# Mutations in a minibinder against ATP synthase subunit delta

The target is ATP synthase subunit delta from Oscillospiraceae, possibly a single domain of it.

Target sequence: MAELAEKIYGDALFQSALEENKLEQVKAELDALTAVFQAEPAFLAMMDSPAMDAGDKQKILKETFAGSVEEILYNFLRILSDKRRMGLFLSIADQFGALYRQHLGLLEVEAVTAVAMSENQKQKLRDKLSELTGKQILLQNSVDASILGGVILKYNNQEINGSVREKLSALRHQIRGVIA

Starting minibinder, 76 residues: NKIFEKMEKLLENSDKDESPAEILIKLYIEAKKNGDKEATKFMRNFFVKFFKSGASNSKDFRKMMFKEFRKELRKQ

Predicted structure:
Amino acid sequence: MAELAEKIYGDALFQSALEENKLEQVKAELDALTAVFQAEPAFLAMMDSPAMDAGDKQKILKETFAGSVEEILYNFLRILSDKRRMGLFLSIADQFGALYRQHLGLLEVEAVTAVAMSENQKQKLRDKLSELTGKQILLQNSVDASILGGVILKYNNQEINGSVREKLSALRHQIRGVIA
Amino acid sequence: NKIFEKMEKLLENSDKDESPAEILIKLYIEAKKNGDKEATKFMRNFFVKFFKSGASNSKDFRKMMFKEFRKELRKQ
Repeated sequence: MAELAEKIYGDALFQSALEENKLEQVKAELDALTAVFQAEPAFLAMMDSPAMDAGDKQKILKETFAGSVEEILYNFLRILSDKRRMGLFLSIADQFGALYRQHLGLLEVEAVTAVAMSENQKQKLRDKLSELTGKQILLQNSVDASILGGVILKYNNQEINGSVREKLSALRHQIRGVIA
Repeated sequence: NKIFEKMEKLLENSDKDESPAEILIKLYIEAKKNGDKEATKFMRNFFVKFFKSGASNSKDFRKMMFKEFRKELRKQ
């Protein structure tokens, strides 16, 4: 769950990108930065360190990102740095992603199984999930050999309503007939 | 050149368990404490280089940092 500040920043960035017709570009750039910061979290900590002058942080951001990312995103990073909230970046990107998926009518679902699903099994699951949710399904399969069997479906409950949640919960009883 | 030699010694004596951010911050503080604008600019450029490159291999980041630091020192 995003904290209030992370939601405000994510919503603001999303609205700005949407208003300037740069939604796809900003989304792609956020995904790339997320990968960088997840690989080395120390970069976020460095940018929030009080030991560095704010002016030097701004010069680093300018030399790294100006002209390399959309202006909206570059300016956003400068604001986060000035507020010493770079540590919120990953959560802010998550909020942006959720808004992005809602905007496109997409639902991301992770299917955790003991053995990898075939493409036929994945397609059958995507079709059933799409039928139940009314959304286009982005399905990823993860293998966890330690589970007892069946399928564990992971998705963001905030992107679906309660009646759809009940239908998805009931799907567990049908999955072996469709995909297993 | 005297401050850059101090910075190199700080890097060589750094704890192998220190994160890259901790090491870079210590080097930056040394440059700023001495008021050396050239050394401070060197550290900003160093941050930029490692920001852009560091995601590829975090286990080797310290080695790359040291190699790049010595490389930049030879340009001084």

Structures and outcomes alike are computed, not measured: each effect was called from a structure prediction model's own score for the interface.

1. Take the starting design as the first parent. What happens when I25F on helix 2, F51L on helix 3 and K75R on helix 4 are made together? The triple mutation is computed to be favorable, and all three changes enter the parent. In the starting design, binder I25 touches only the target's M46; F25 reaches M46, S49 and M52. At position 51 the trend is the reverse, since phenylalanine touches F43, M46, M47 and T64, while leucine keeps only F43 and T64. Residue 75 has no steady contact either way. The larger ring at 25 may account for some of the gain, but the three mutations are not separated.

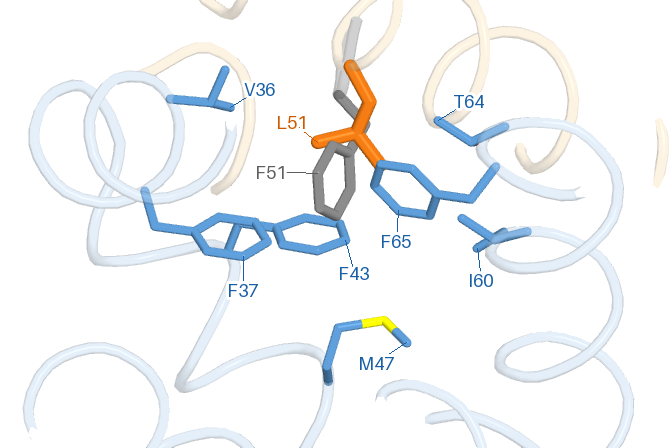
Close-up of F51L, with the old side chain in gray, the new one in orange and target residues including F43, M47 and T64 in blue. Dashes in these pictures mark polar contacts in a single prediction; the text counts only contacts that most of the models share.

2. What if Y28R on helix 2 is combined with R44E and F50Y on helix 3? This design is a much poorer predicted binder, so the parent stays as it was. In the parent, Y28 packs against the target's M52 and D56 and hydrogen-bonds to D56 and to the backbone of D53. R44 forms a salt bridge with D56, and F50 lies against E40. With the mutations, the model no longer places these residues confidently, so there are no new contacts to read. One likely problem is charge: E44 would bring a negative side chain to where R44 had paired with the acidic D56.

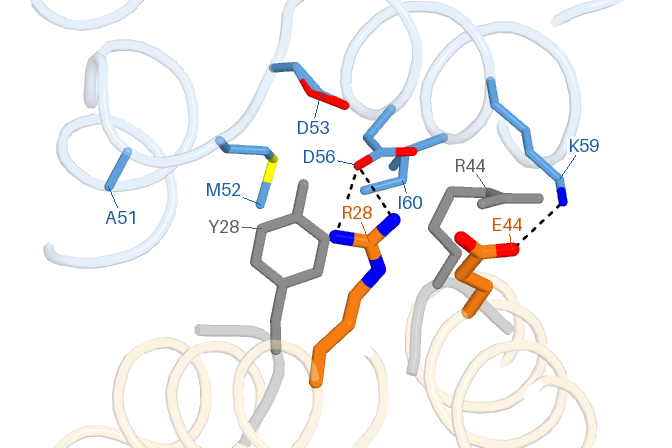
Close-up of Y28R and R44E, with target residues including M52, D53, D56 and K59.

3. Can helix 3 take N45M together with L51Q? The pair is computed to be unfavorable, and neither mutation is kept. N45 makes only a slight contact with the target's E63, and M45 makes no steady one. L51 packs on F43 and T64, whereas Q51 touches T64 and F65 and loses F43. Elsewhere, K52 gives up its hydrogen bond to the backbone of E63. A polar glutamine is probably a weaker partner for the aromatic F43 than leucine is, though N45M may share the blame.

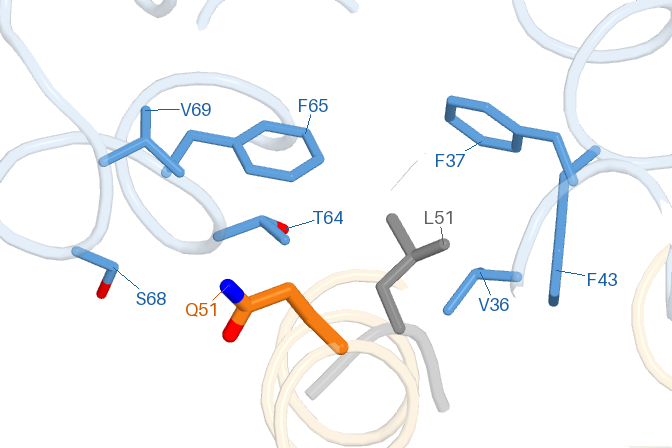
Close-up of L51Q, with target residues including F43, T64 and F65.

4. T40 sits on helix 3. What does T40I do on its own? It makes a better predicted binder, and I40 joins the parent. The contacts say little about why: residue 40 only grazes the target's D56 before and after. The one other change is that the binder's V48 now packs on I60. The gain belongs to this single mutation, but its cause stays open.

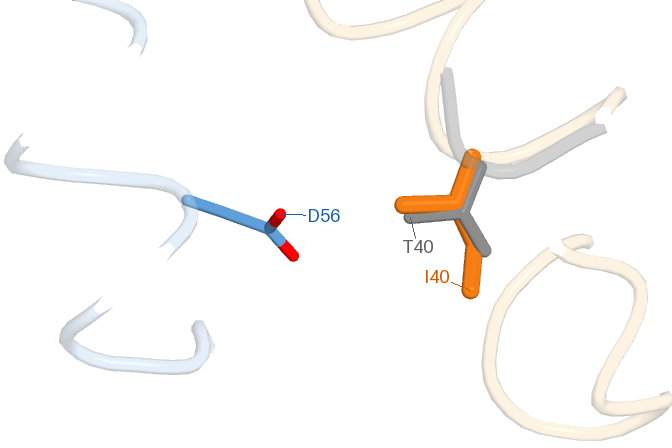
Close-up of T40I, with the target's D56.

5. Now try L51Y and K52Q, neighbors on helix 3. How does the pair fare? It is computed to be strongly unfavorable, and the parent is unchanged. Y51 actually touches more of the target than L51 did, adding F37 and I60 to F43 and T64. Q52, however, only brushes E63 and T64, where K52 had packed on T64 and hydrogen-bonded to the backbone of E63. V48 also loses I60. Tyrosine's bulk may push its neighbors out of place, so more contact at one position need not mean a better interface. Which mutation costs more cannot be told.

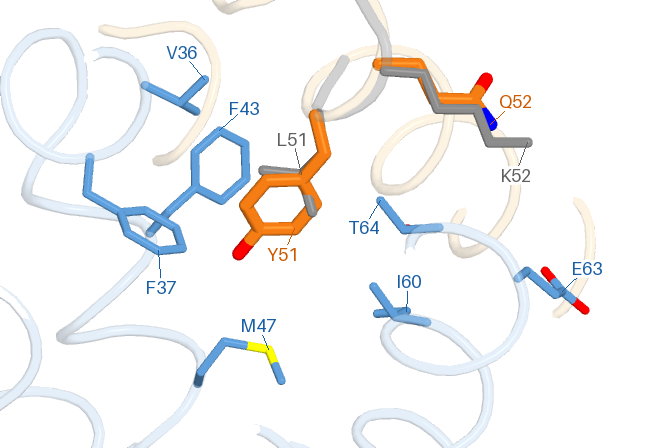
Close-up of L51Y and K52Q, with target residues including F37, F43, I60, E63 and T64.

6. G54 lies in the loop between helices 3 and 4. Does G54A, a change of one methyl group, matter? Yes: this design is a poorer predicted binder, and G54 stays. The glycine barely meets the target's V36, while A54 packs on it. The added contact therefore does not explain the loss. Alanine is less flexible than glycine, which may suit this loop less well, but the contacts cannot confirm that.

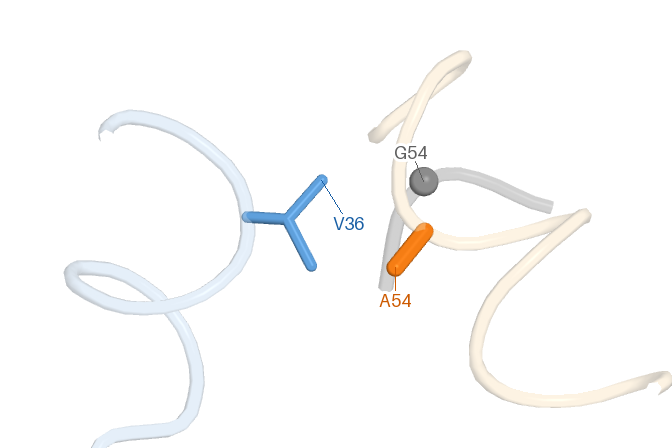
Close-up of G54A, with the target's V36.

7. What follows from Y28V on helix 2 with F50M on helix 3? The result is computed to be strongly unfavorable, and both mutations are dropped. The parent's Y28 contacts M52 and D56 and hydrogen-bonds to D56 and the backbone of D53; F50 packs on E40. The model offers no trustworthy position for V28 or M50. Valine has neither an aromatic ring nor a hydroxyl group, so it cannot replace what tyrosine does here. The part played by F50M is unknown.

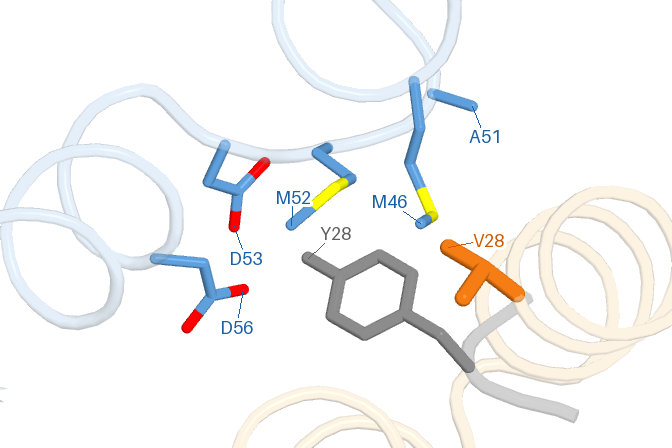
Close-up of Y28V, with target residues including M52, D53 and D56.

8. Consider A21M near the start of helix 2, paired with F47I on helix 3. Is the exchange worthwhile? The pair is computed to be favorable and is carried forward. A21 packs on the target's A42 and F43; M21 keeps both, adds M46, and its backbone hydrogen-bonds to E40. F47 touches M46, M52 and I60, and the smaller I47 gives up only M52. F25 also gains A51. Methionine's longer nonpolar side chain plausibly helps at this greasy patch, although the two mutations were not tested apart.

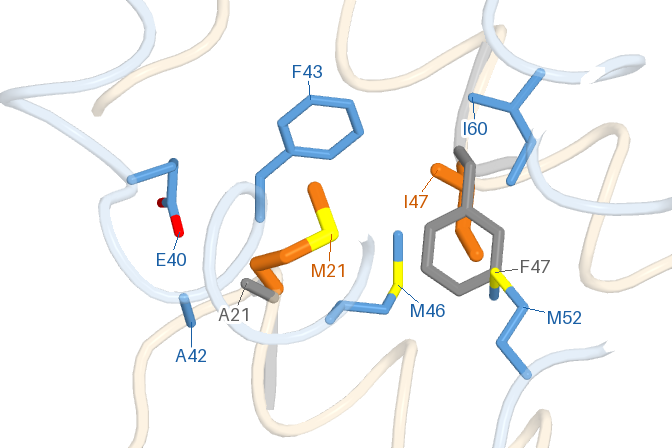
Close-up of A21M and F47I, with target residues including A42, F43, M46, M52 and I60.

9. What about I29Q on helix 2 with F61K on helix 4, two nonpolar residues made polar or charged? The design is a better predicted binder, and Q29 and K61 enter the parent. Q29 packs on the target's A51 just as I29 did, and residue 61 has no steady contact in either version. The listed contacts do not explain the improvement, nor do they show which mutation brings it.

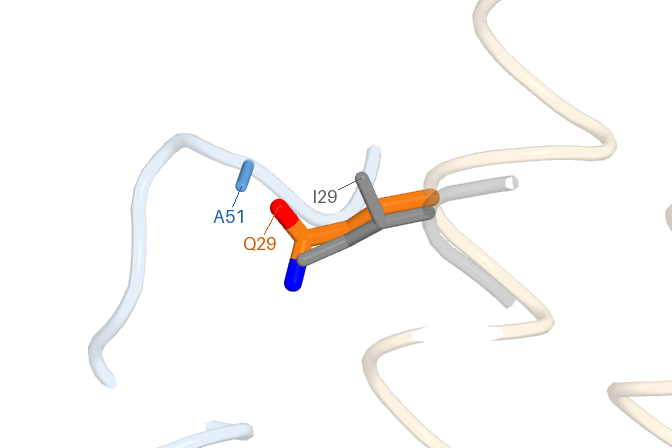
Close-up of I29Q, with the target's A51.

10. R44 on helix 3 becomes asparagine. Does R44N cost anything? It is computed to be neutral, and the parent keeps R44. Arginine packs on D56, K59 and I60 and forms a salt bridge with D56, but its positive charge also sits near that of K59. N44 contacts D56 alone, with a hydrogen bond. Losing the salt bridge may be offset by removing the repulsion from K59.

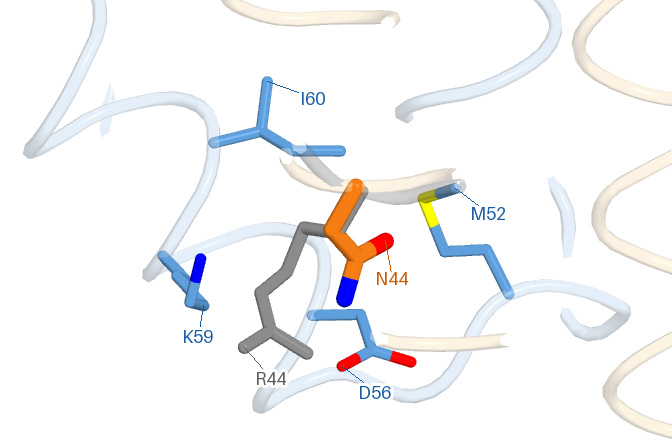
Close-up of R44N, with target residues M52, D56, K59 and I60.

11. Next come F50L on helix 3 and S58D in the loop that follows. What do they change? Almost nothing: the pair is computed to be neutral and is not adopted. L50 packs on the target's E40 as F50 does, and residue 58 has no steady contact before or after. A nonpolar side chain of either size seems able to hold the contact with E40.

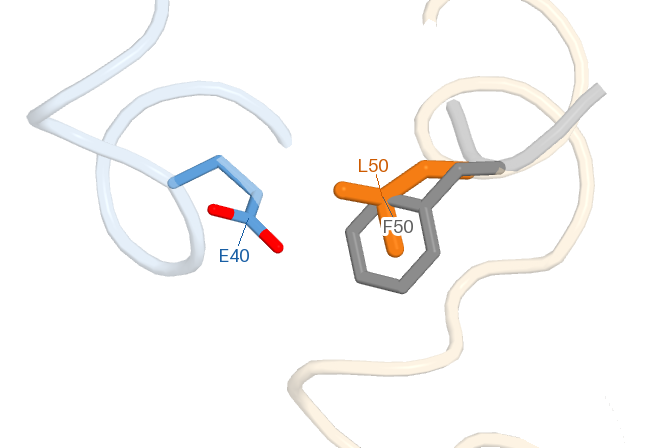
Close-up of F50L, with the target's E40.

12. Three mutations now gather around one acidic patch: Y28W and K32R on helix 2, and I40K on helix 3. Do they improve on the parent? They are computed to be unfavorable, and none is kept. W28 packs on A51, M52 and D56 but lacks both of tyrosine's hydrogen bonds. R32 keeps the hydrogen bond to the backbone of A51 yet loses the salt bridge that K32 makes with D53. K40 gains a salt bridge with D56, while F25 and Q29 both lose A51. One new charge pair apparently does not repay these losses.

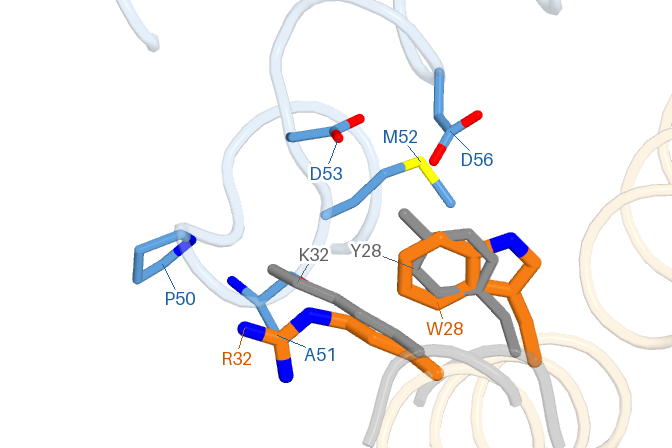
Close-up of Y28W and K32R, with target residues including A51, M52, D53 and D56.

13. What if helix 2 becomes greasier, with E22F and K32I? This is a much poorer predicted binder, and the parent stands. Position 22 only skims the target's A42 in both versions. K32 forms a salt bridge with D53 and a hydrogen bond to the backbone of A51, while I32 merely grazes A51. Isoleucine carries no charge to answer D53, which is a likely reason for the loss, though E22F came along with it.

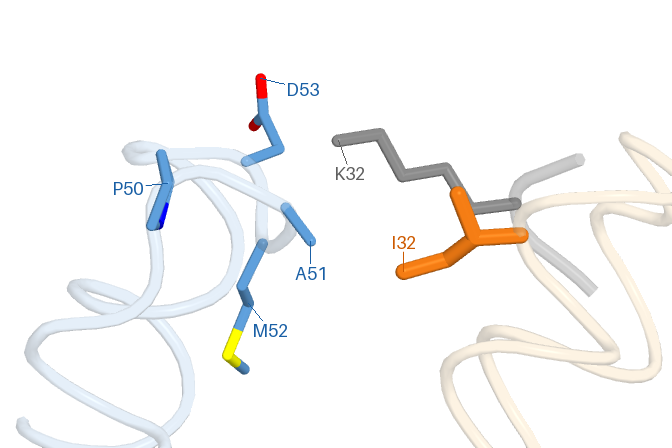
Close-up of K32I, with target residues P50, A51, M52 and D53.

14. Could smaller or more polar groups serve D56 better, as in Y28N on helix 2 with I40H on helix 3? The pair is computed to be strongly unfavorable, and it is set aside. N28 keeps a hydrogen bond to D56 but loses the packing on M52 and the bond to the backbone of D53. H40 adds packing and a hydrogen bond at D56, while F25 and Q29 let go of A51. Hydrogen bonds to D56 do not seem to make up for the missing aromatic ring at 28.

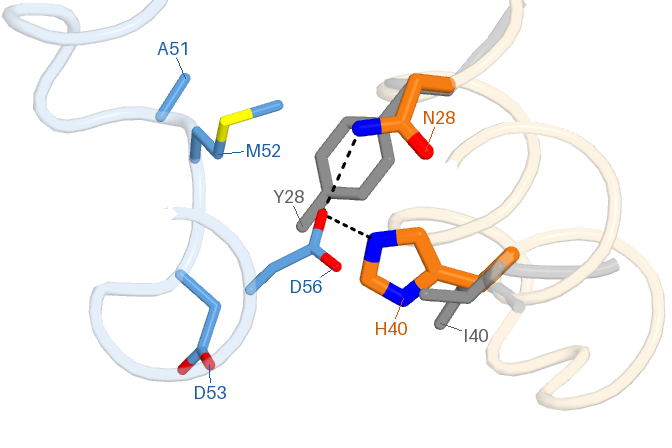
Close-up of Y28N and I40H, with target residues A51, M52, D53 and D56.

15. Y28F removes only a hydroxyl group from helix 2; S56H, in the loop after helix 3, comes with it. How much can that matter? A great deal: the design is a much poorer predicted binder, and the parent is retained. F28 still packs on M52 and D56, but both of tyrosine's hydrogen bonds are gone. H56 trades E40 for V36 and A39. K32 gains a salt bridge with D56 but loses its hydrogen bond to the backbone of A51. The missing hydroxyl is a plausible cause, with S56H as a possible accomplice.

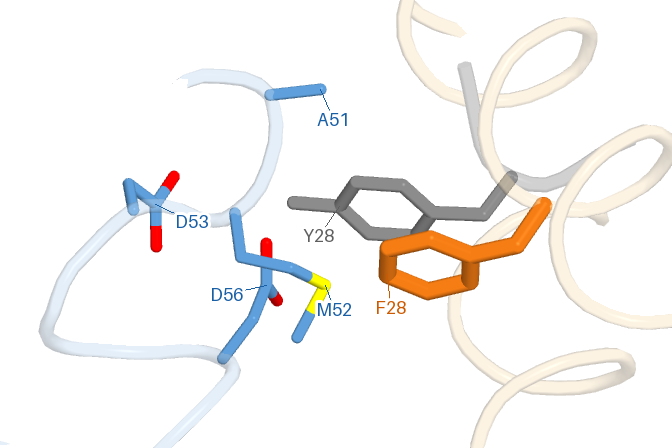
Close-up of Y28F, with target residues A51, M52, D53 and D56.

16. What does N57S do, alone in the same loop? It is computed to be neutral, and N57 remains. Asparagine only brushes the target's A39, and serine has no steady contact, so there was little to lose.

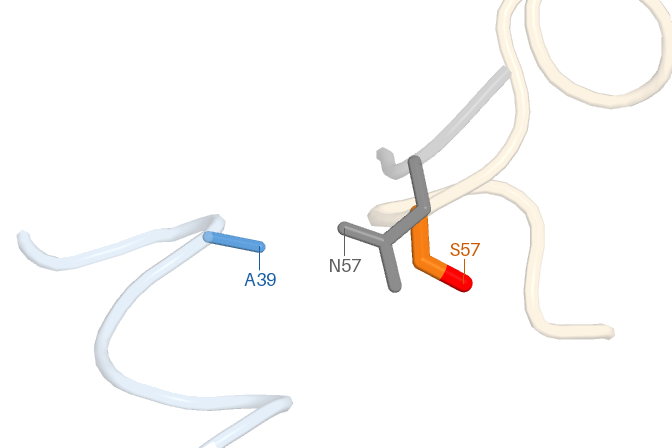
Close-up of N57S, with the target's A39.

17. Last, E22D on helix 2 is joined by L51N on helix 3. Does the parent gain? No, the pair is computed to be strongly unfavorable and is rejected. D22 skims A42 just as E22 does. N51 still packs on F43 but loses T64, and F50 loses E40. Polar asparagine probably suits this nonpolar contact poorly, though E22D is not cleared.

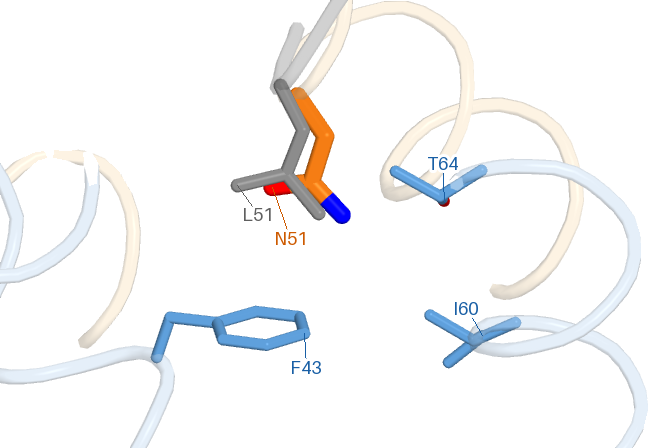
Close-up of L51N, with target residues F43, I60 and T64.

The overall best is therefore the parent formed at the ninth question, carrying A21M, I25F, I29Q, T40I, F47I, F51L, F61K and K75R. It is a much better predicted binder than the starting design.

Final design: NKIFEKMEKLLENSDKDESPMEILFKLYQEAKKNGDKEAIKFMRNFIVKFLKSGASNSKDKRKMMFKEFRKELRRQ

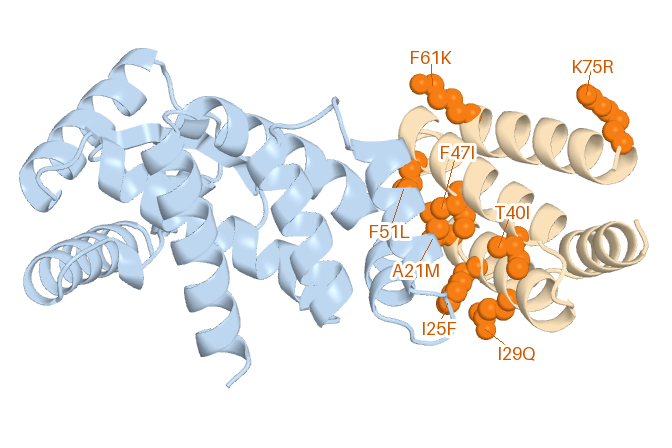
The whole final complex, with the target in pale blue, the binder in pale orange and the side chains that differ from the start as orange spheres.

What, then, does this target want from a binder? The predictions favor a nonpolar face against its A42, F43, M46 and I60, supplied by M21, F25, I47, V48 and L51. Position 51 seems to want a mid-sized nonpolar residue: leucine arrived in a favorable set, while glutamine, tyrosine and asparagine each appeared in an unfavorable one. Position 50 tolerates phenylalanine or leucine beside E40.

Beside this face lies a polar edge, around the target's D53 and D56. Here the predictions favor tyrosine at 28, which offers both a ring and a hydroxyl group. Arginine, valine, tryptophan, asparagine and phenylalanine all came in poorer designs, though never alone. Lysine is favored at 32, where it pairs with D53; arginine and isoleucine both lost that salt bridge, again in company. Position 44 is more forgiving, since asparagine does as well as arginine, but a glutamate facing D56 looks risky.

The clearest single results are that isoleucine is favored over threonine at 40 and glycine over alanine at 54, even though the contacts explain neither. The predictions advise against giving up the tyrosine or lysine on helix 2 for a new contact elsewhere, and against judging a mutation by its number of contacts alone.